User: What chemical problem does this site on the small ribosomal subunit protein bS20, from Planctomycetota, pose for a minibinder?

Target: MPAMPHSRNAKKRLRQNLKRRLRNRSVKHAIKTQIKKALAAYKTGNLELLRREVRLAFKKLDRAACKRIVHPNYAARKKSQLSAMLAKLEKSQPASSPA

Starting binder: MSKEELSKLYFDLFVKYFRELGFSEEEIDKVDDLLMMLPRDDVDMIIKEYVEMVEEGGMTKEESKRFLKRVHEYVKEVLAQQ

Computed backbone of the complex, before any changes:
């Protein structure tokens, strides 16, 4: 069975950088919110809104991964999922721009 | 291989092994969201430990579910700091 990090060490790290931890938590919350907005746009079939929300999500994910706030593979995985959502909706509405 | 490149490799292997054991993408997304709540160094350690355990002797789906339960408890402990 894999070992978990000792909780005392995790508690110490959390206390040492409270301001940074709060900013990072805020960034993580904003990412979750942005992904939720993209999912909502996808569910309603609003292609223009989905494009905007996915673009904003990519920006937030890339920046957070660059700053090591989130794991880069978390960011890559979410971007892949968002790209797949966008591609699926674009196929169902192929002439969204000028013909 | 850099430390960052190794971390990415382990994360990819972590997801791959969960898929091979039959976890759905929805279940894996929940794992992603759970791990996101932890400090980055904790995430790297937890993923590395799991991947190495799978590679050394394998893990069943039930053992992986117990691992996830322990991750949930660890997240609860970390977030209870106040």
């Amino acid at each position: 069975m894999p070992a978990m990090p000792h909780s005392r060490n995790a508690k110490k790290r959390l206390r040492q950088n409270l301001k940074r931890r709060l900013r990072n938590r805020s960034v993580k919350h904003a990412i979750k919110t942005q992904i939720k907005k993209a999912l909502a746009a996808y569910k309603t079939g609003n292609l223009e809104l989905l494009r905007r929300e996915v673009r904003l999500a990519f920006k937030k994910l890339d920046r957070a991964a660059c700053k090591r706030i989130v794991h880069p593979n978390y960011a890559a995985r979410k971007k892949s999922q968002l790209s797949a959502m966008l591609a699926k909706l674009e196929k169902s509405q192929p002439a969204s721009s000028p013909a | 291989m850099s430390k960052e490149e190794l971390s990415k490799l382990y994360f990819d292997l972590f997801v791959k092994y969960f898929r091979e054991l039959g976890f759905s993408e929805e279940e894996i997304d929940k794992v992603d969201d759970l791990l996101m709540m932890l400090p980055r160094d904790d995430v790297d350690m937890i993923i590395k430990e799991y991947v190495e355990m799978v590679e050394e002797g394998g893990m069943t789906k039930e053992e992986s579910k117990r691992f996830l339960k322990r991750v949930h408890e660890y997240v609860k402990e970390v977030l209870a700091q106040q």

Reply: A binder must accommodate helices rich in lysine and arginine, along with exposed rings and an N-terminal tail of methionines and prolines. All structures and binding changes here are computed, not measured.

User: Are the binder replacements Asp33→Met and Tyr74→Leu likely to make it stickier?

Reply: No, likely less sticky. Binder Asp33 pairs with target Lys78, and binder Tyr74 rests against target Pro5, Ser7 and Ala10. The variant has no reliable pose, and losing either the charge or the ring could be responsible.

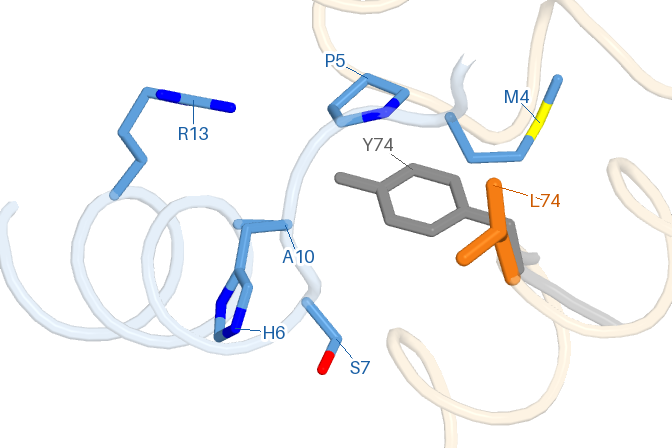
Binder Tyr74→Leu is overlaid on the earlier pose near target Pro5, Ser7 and Ala10, with the old side chain gray, the new one orange and the target blue. These views use one predicted model apiece and draw its polar contacts as dashes; the text counts only contacts that most of the models share.

User: Do Asp12→Asn and Met53→Gln leave affinity intact?

Reply: Predicted affinity actually increases, making this the running best. Asn12 keeps the hydrogen bond to target Asn73, while Gln53 keeps target Pro2 but releases Met1. These contacts don't explain the gain, and neither replacement can be credited alone.

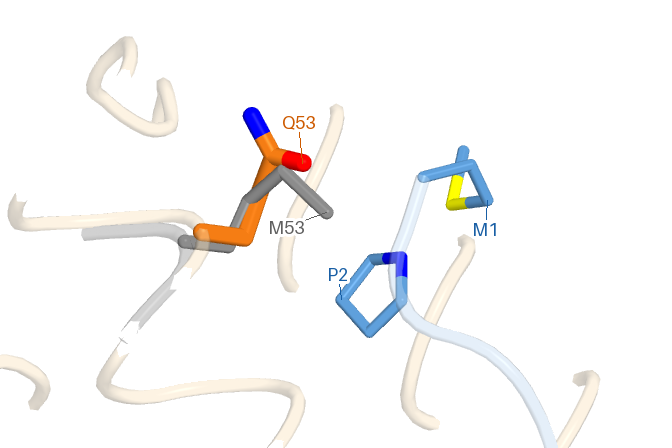
Binder Met53→Gln is shown with target Met1 and Pro2.

User: I only have budget for variants that improve binding. Does Asp44→Tyr qualify?

Reply: It doesn't; predicted binding falls sharply. Asp44, in the binder's third helix, only grazes target His71, yet the variant cannot be placed confidently. A bulky ring may not fit there.

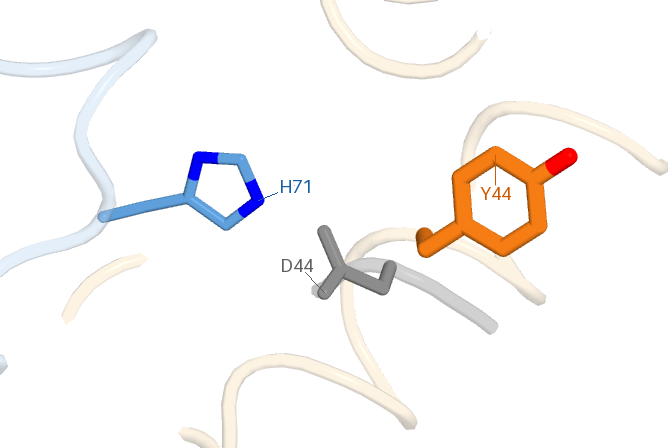
Binder Asp44→Tyr is shown beside target His71.

User: Predict the consequence of Lys8→Glu for target engagement.

Reply: Probably much weaker engagement. Lys8, in the binder's first helix, lies against target Pro72 and Asn73, with a backbone hydrogen bond to the latter. With glutamate, no dependable pose emerges. Lysine's long carbon chain may matter more here than adding an acid to face a basic target.

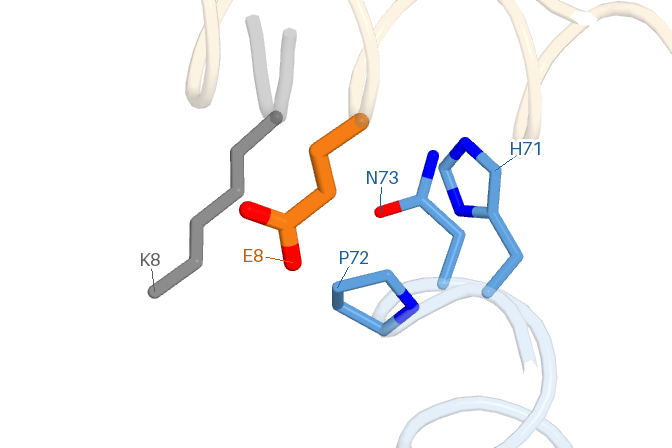
Binder Lys8→Glu is shown with target His71, Pro72 and Asn73.

User: Is Leu38→Asp tolerated without loss of affinity?

Reply: No, much of the predicted affinity is lost. Binder Leu38 sits in a loop and makes a backbone hydrogen bond with target Lys28. The variant's placement is uncertain. Aspartate has the same backbone atoms, so perhaps it unsettles the loop that positions them.

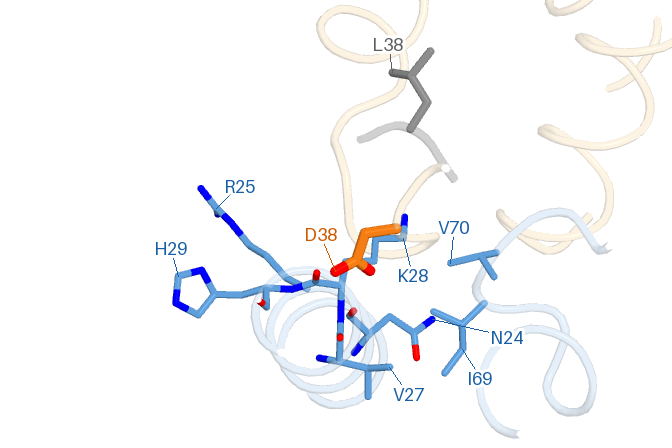
Binder Leu38→Asp is overlaid on the earlier pose near target Lys28, His29 and Val70.

User: Predict the outcome of Ser7→Arg with Asp33→Asn on complex formation.

Reply: Complex formation is predicted to be strongly disfavoured. Binder Ser7 hydrogen-bonds to target His71, and binder Asp33 forms a salt bridge with target Lys78. No trustworthy pose remains. Arginine could crowd the histidine, and asparagine lacks the charge for the bridge, but the effects aren't separable.

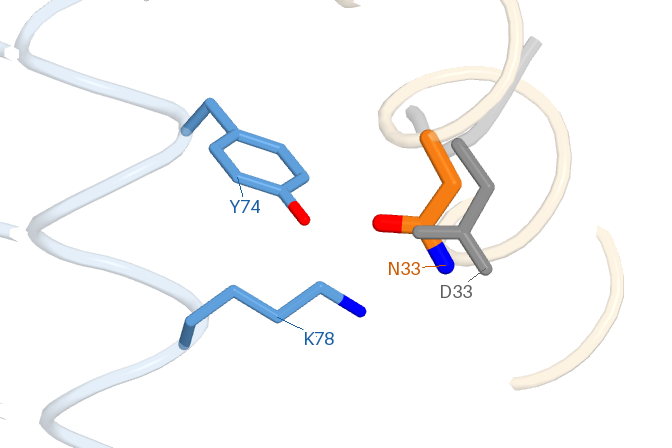
Binder Asp33→Asn is overlaid on the earlier pose beside target Tyr74 and Lys78.

User: Is Glu25→Asp likely to make the binder stickier?

Reply: No, likely less sticky. Glu25, in the binder's second helix, forms a salt bridge with target Arg77, which Asp25 hardly reaches. The charge is the same, so being one carbon shorter is the likely problem. A new contact between binder Gln81 and target Leu14 doesn't compensate.

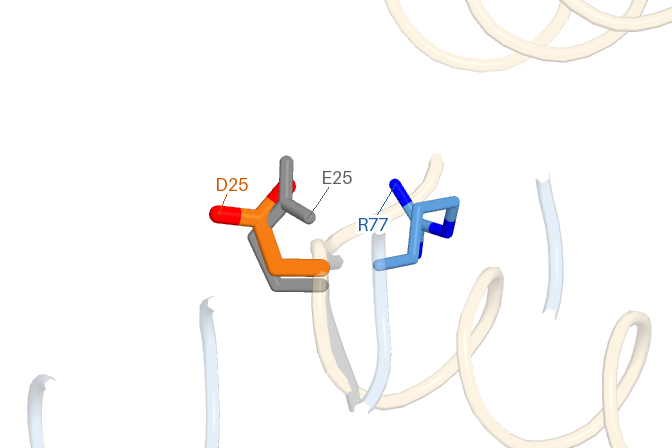
Binder Glu25→Asp is shown with target Arg77.

User: Do Glu25→Ala and Tyr74→Arg leave affinity intact?

Reply: No, predicted affinity drops. Alanine cannot pair with target Arg77, and arginine puts a positive charge where the binder's ring meets target Pro5 and Ser7. Either might hurt, and the pose is too uncertain to trace new contacts.

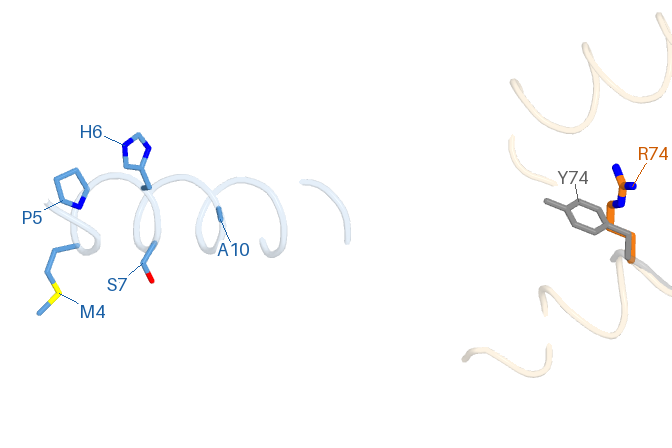
Binder Tyr74→Arg is shown near target Pro5 and Ser7.

User: Does combining Asp42→Ser, Asp44→Tyr, Ile46→Leu and Glu49→Lys qualify for my budget?

Reply: It doesn't; computed binding goes far down, with no convincing pose. In the running best, this binder helix touches the target's tail from Pro2 to Pro5, and binder Asp42 pairs with target Arg13. Asp44→Tyr is already damaging alone, so this trial says little about the other three.

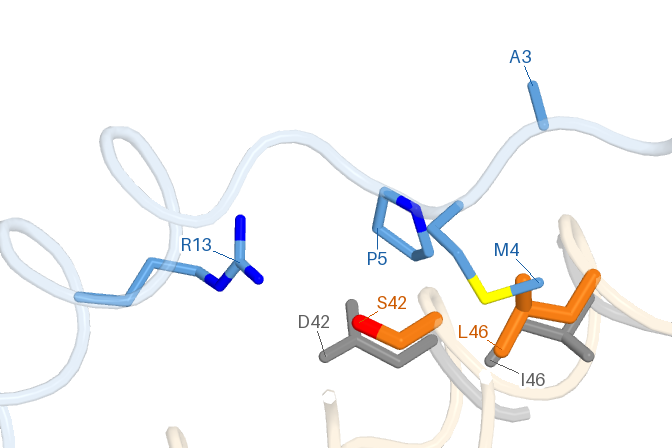
Binder Ile46→Leu and Asp42→Ser are overlaid on the earlier pose near target Met4, Pro5 and Arg13.

User: What would Pro39→Val do to target engagement?

Reply: Probably weaken it. Binder Pro39 just brushes target Arg21 and Lys28, and the valine variant has no well-defined pose. Such light contacts explain little, though proline's rigidity may shape the loop it shares with Leu38.

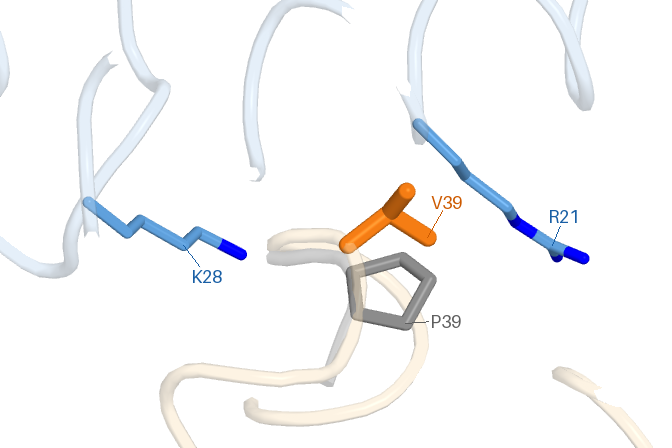
Binder Pro39→Val is shown with target Arg21 and Lys28.

User: Are Glu49→Asp and Tyr74→Phe tolerated without loss of affinity?

Reply: No, predicted affinity is lost. Binder Glu49 lies against target Pro2, and binder Tyr74 against target Pro5 and Ser7. Removing a carbon from one and a hydroxyl from the other leaves the pose in doubt, and either could be the cause.

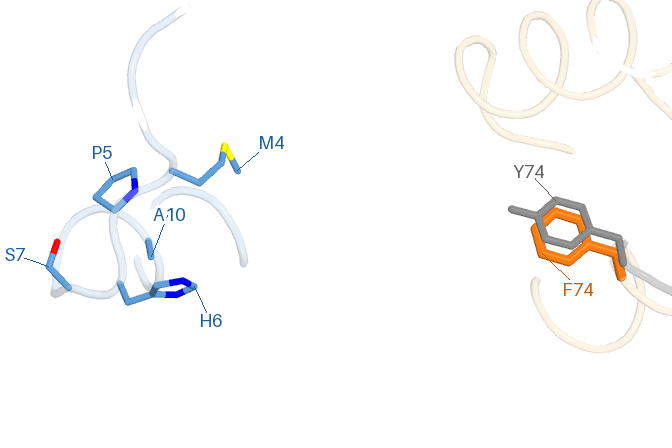
Binder Tyr74→Phe is shown near target Pro5 and Ser7.

User: How would Asp41→Glu affect complex formation?

Reply: Complex formation is predicted to be favoured, and this becomes the running best. Neither acid holds a steady target contact here, so the effect may be indirect. Binder Phe11 and Val15 gain packing against target Arg77, while binder Glu25 loses its salt bridge to it. That bridge is apparently not indispensable.

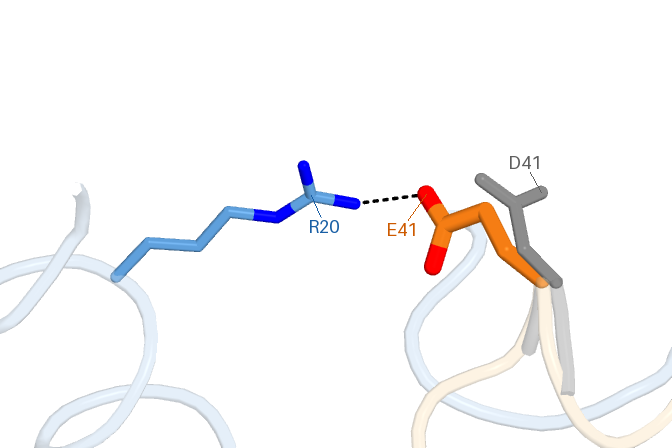
Binder Asp41→Glu is shown with target Arg20.

User: Are Glu49→Asp and Arg70→Ile likely to make the binder stickier?

Reply: No, likely far less sticky, and no credible pose results. Binder Glu49 now only skims the target's tail, but binder Arg70 packs against target Met1 and Met4 and hydrogen-bonds to the Pro2 backbone. Isoleucine's side chain cannot make that bond, although neither replacement is tested alone.

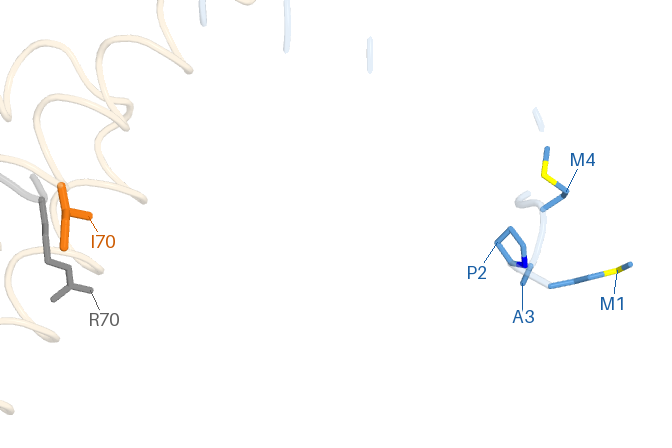
Binder Arg70→Ile is shown with target Met1, Pro2 and Met4.

User: Does Asp32→Leu leave affinity intact?

Reply: Predicted affinity actually increases greatly, giving a new running best. Asp32, in the binder's second helix, packs against target Tyr74 and Arg77 and forms a salt bridge with the arginine. Leucine keeps both packing partners, and binder Glu25 recovers its bridge to target Arg77. A hydrophobic side chain plausibly suits the ring and arginine's carbon chain better, sparing the cost of stripping water from a charge.

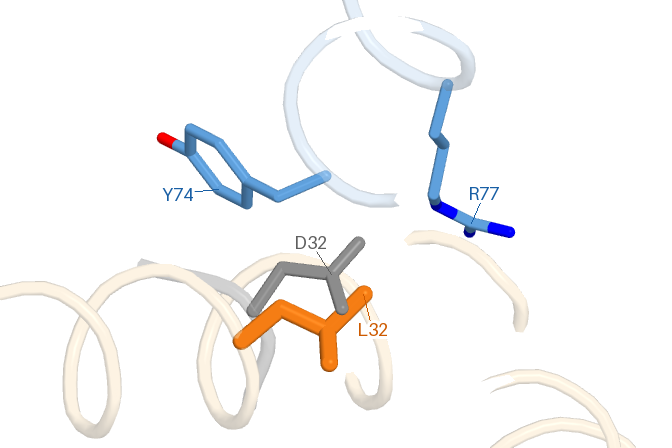
Binder Asp32→Leu is shown with target Tyr74 and Arg77.

User: Do Leu6→Lys, Phe11→Tyr, Phe18→Leu and Arg40→Met together qualify for my budget?

Reply: They qualify; predicted binding goes up, and all four join the running best. Binder positions 6 and 18 have no steady target contact before or after, and Tyr11 keeps target His71, Asn73 and Tyr74 as partners. Where Arg40 packs only against target His71, Met40 also reaches Arg68 and Val70. Removing a positive charge near an arginine could help, but no single replacement is isolated.

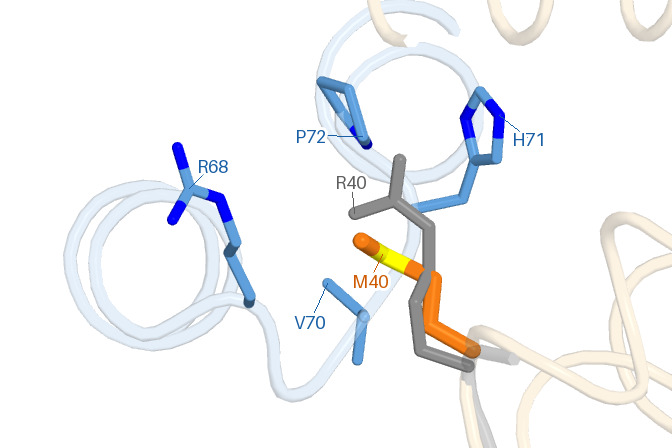
Binder Arg40→Met is shown with target Arg68, Val70 and His71.

User: Predict the consequence of Gln82→Glu for target engagement.

Reply: Probably no real change in engagement, so the running best stays. The binder's last residue trades packing against target Leu22 for Arg21, and adds a salt bridge to its existing partner, Arg25. At a chain end, competition from water may cancel that benefit.

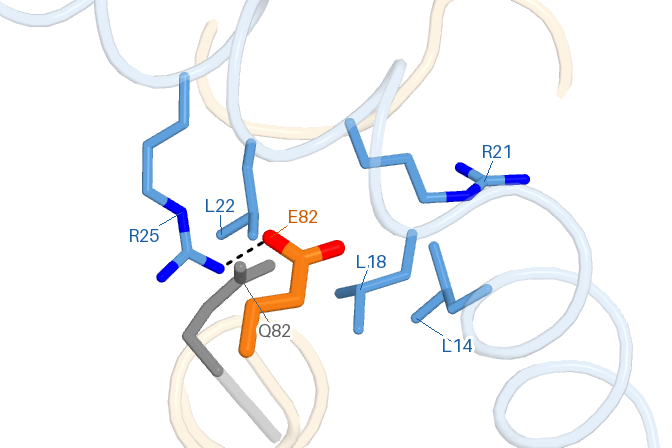
Binder Gln82→Glu is shown with target Arg21, Leu22 and Arg25.

User: Which design is best overall?

Reply: The one carrying Leu6→Lys, Phe11→Tyr, Asp12→Asn, Phe18→Leu, Asp32→Leu, Arg40→Met, Asp41→Glu and Met53→Gln. It has a confidently modelled interface and is predicted to bind far better than the start.

Final binder: MSKEEKSKLYYNLFVKYLRELGFSEEEIDKVLDLLMMLPMEDVDMIIKEYVEQVEEGGMTKEESKRFLKRVHEYVKEVLAQQ

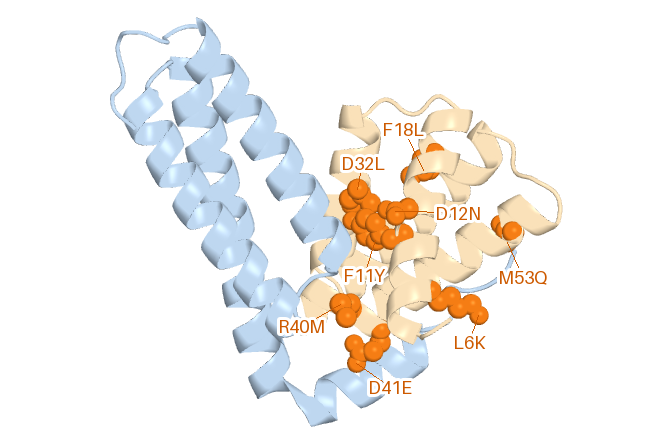
The final complex shows the target in pale blue and the binder in pale orange, with side chains that differ from the start as orange spheres.

User: What does this target want from a binder?

Reply: The predictions favour hydrophobic packing bordered by acids. The clearest preference is leucine over aspartate at binder position 32, against target Tyr74 and Arg77. Nearby, binder Glu25, Asp29 and Asp33 pair with target Arg77 and Lys78, with glutamate's reach preferred at 25.

The target stretch from Arg68 to Tyr74 takes packing from the binder's long Lys8, aromatic Tyr11, and Met36 and Met40, plus hydrogen bonds from its small, polar Ser7 and Asn12. Binder residues 36 to 38 hold target Lys28 through backbone hydrogen bonds, and the predictions favour keeping Leu38 and Pro39 in the loop there.

They disfavour acids at binder positions 8 and 38 and tyrosine at 44. Replacing binder Asp33, Glu49, Arg70 or Tyr74 also looks risky, though that evidence comes only from combined replacements. Even on this basic target, an extra salt bridge does not guarantee better predicted binding.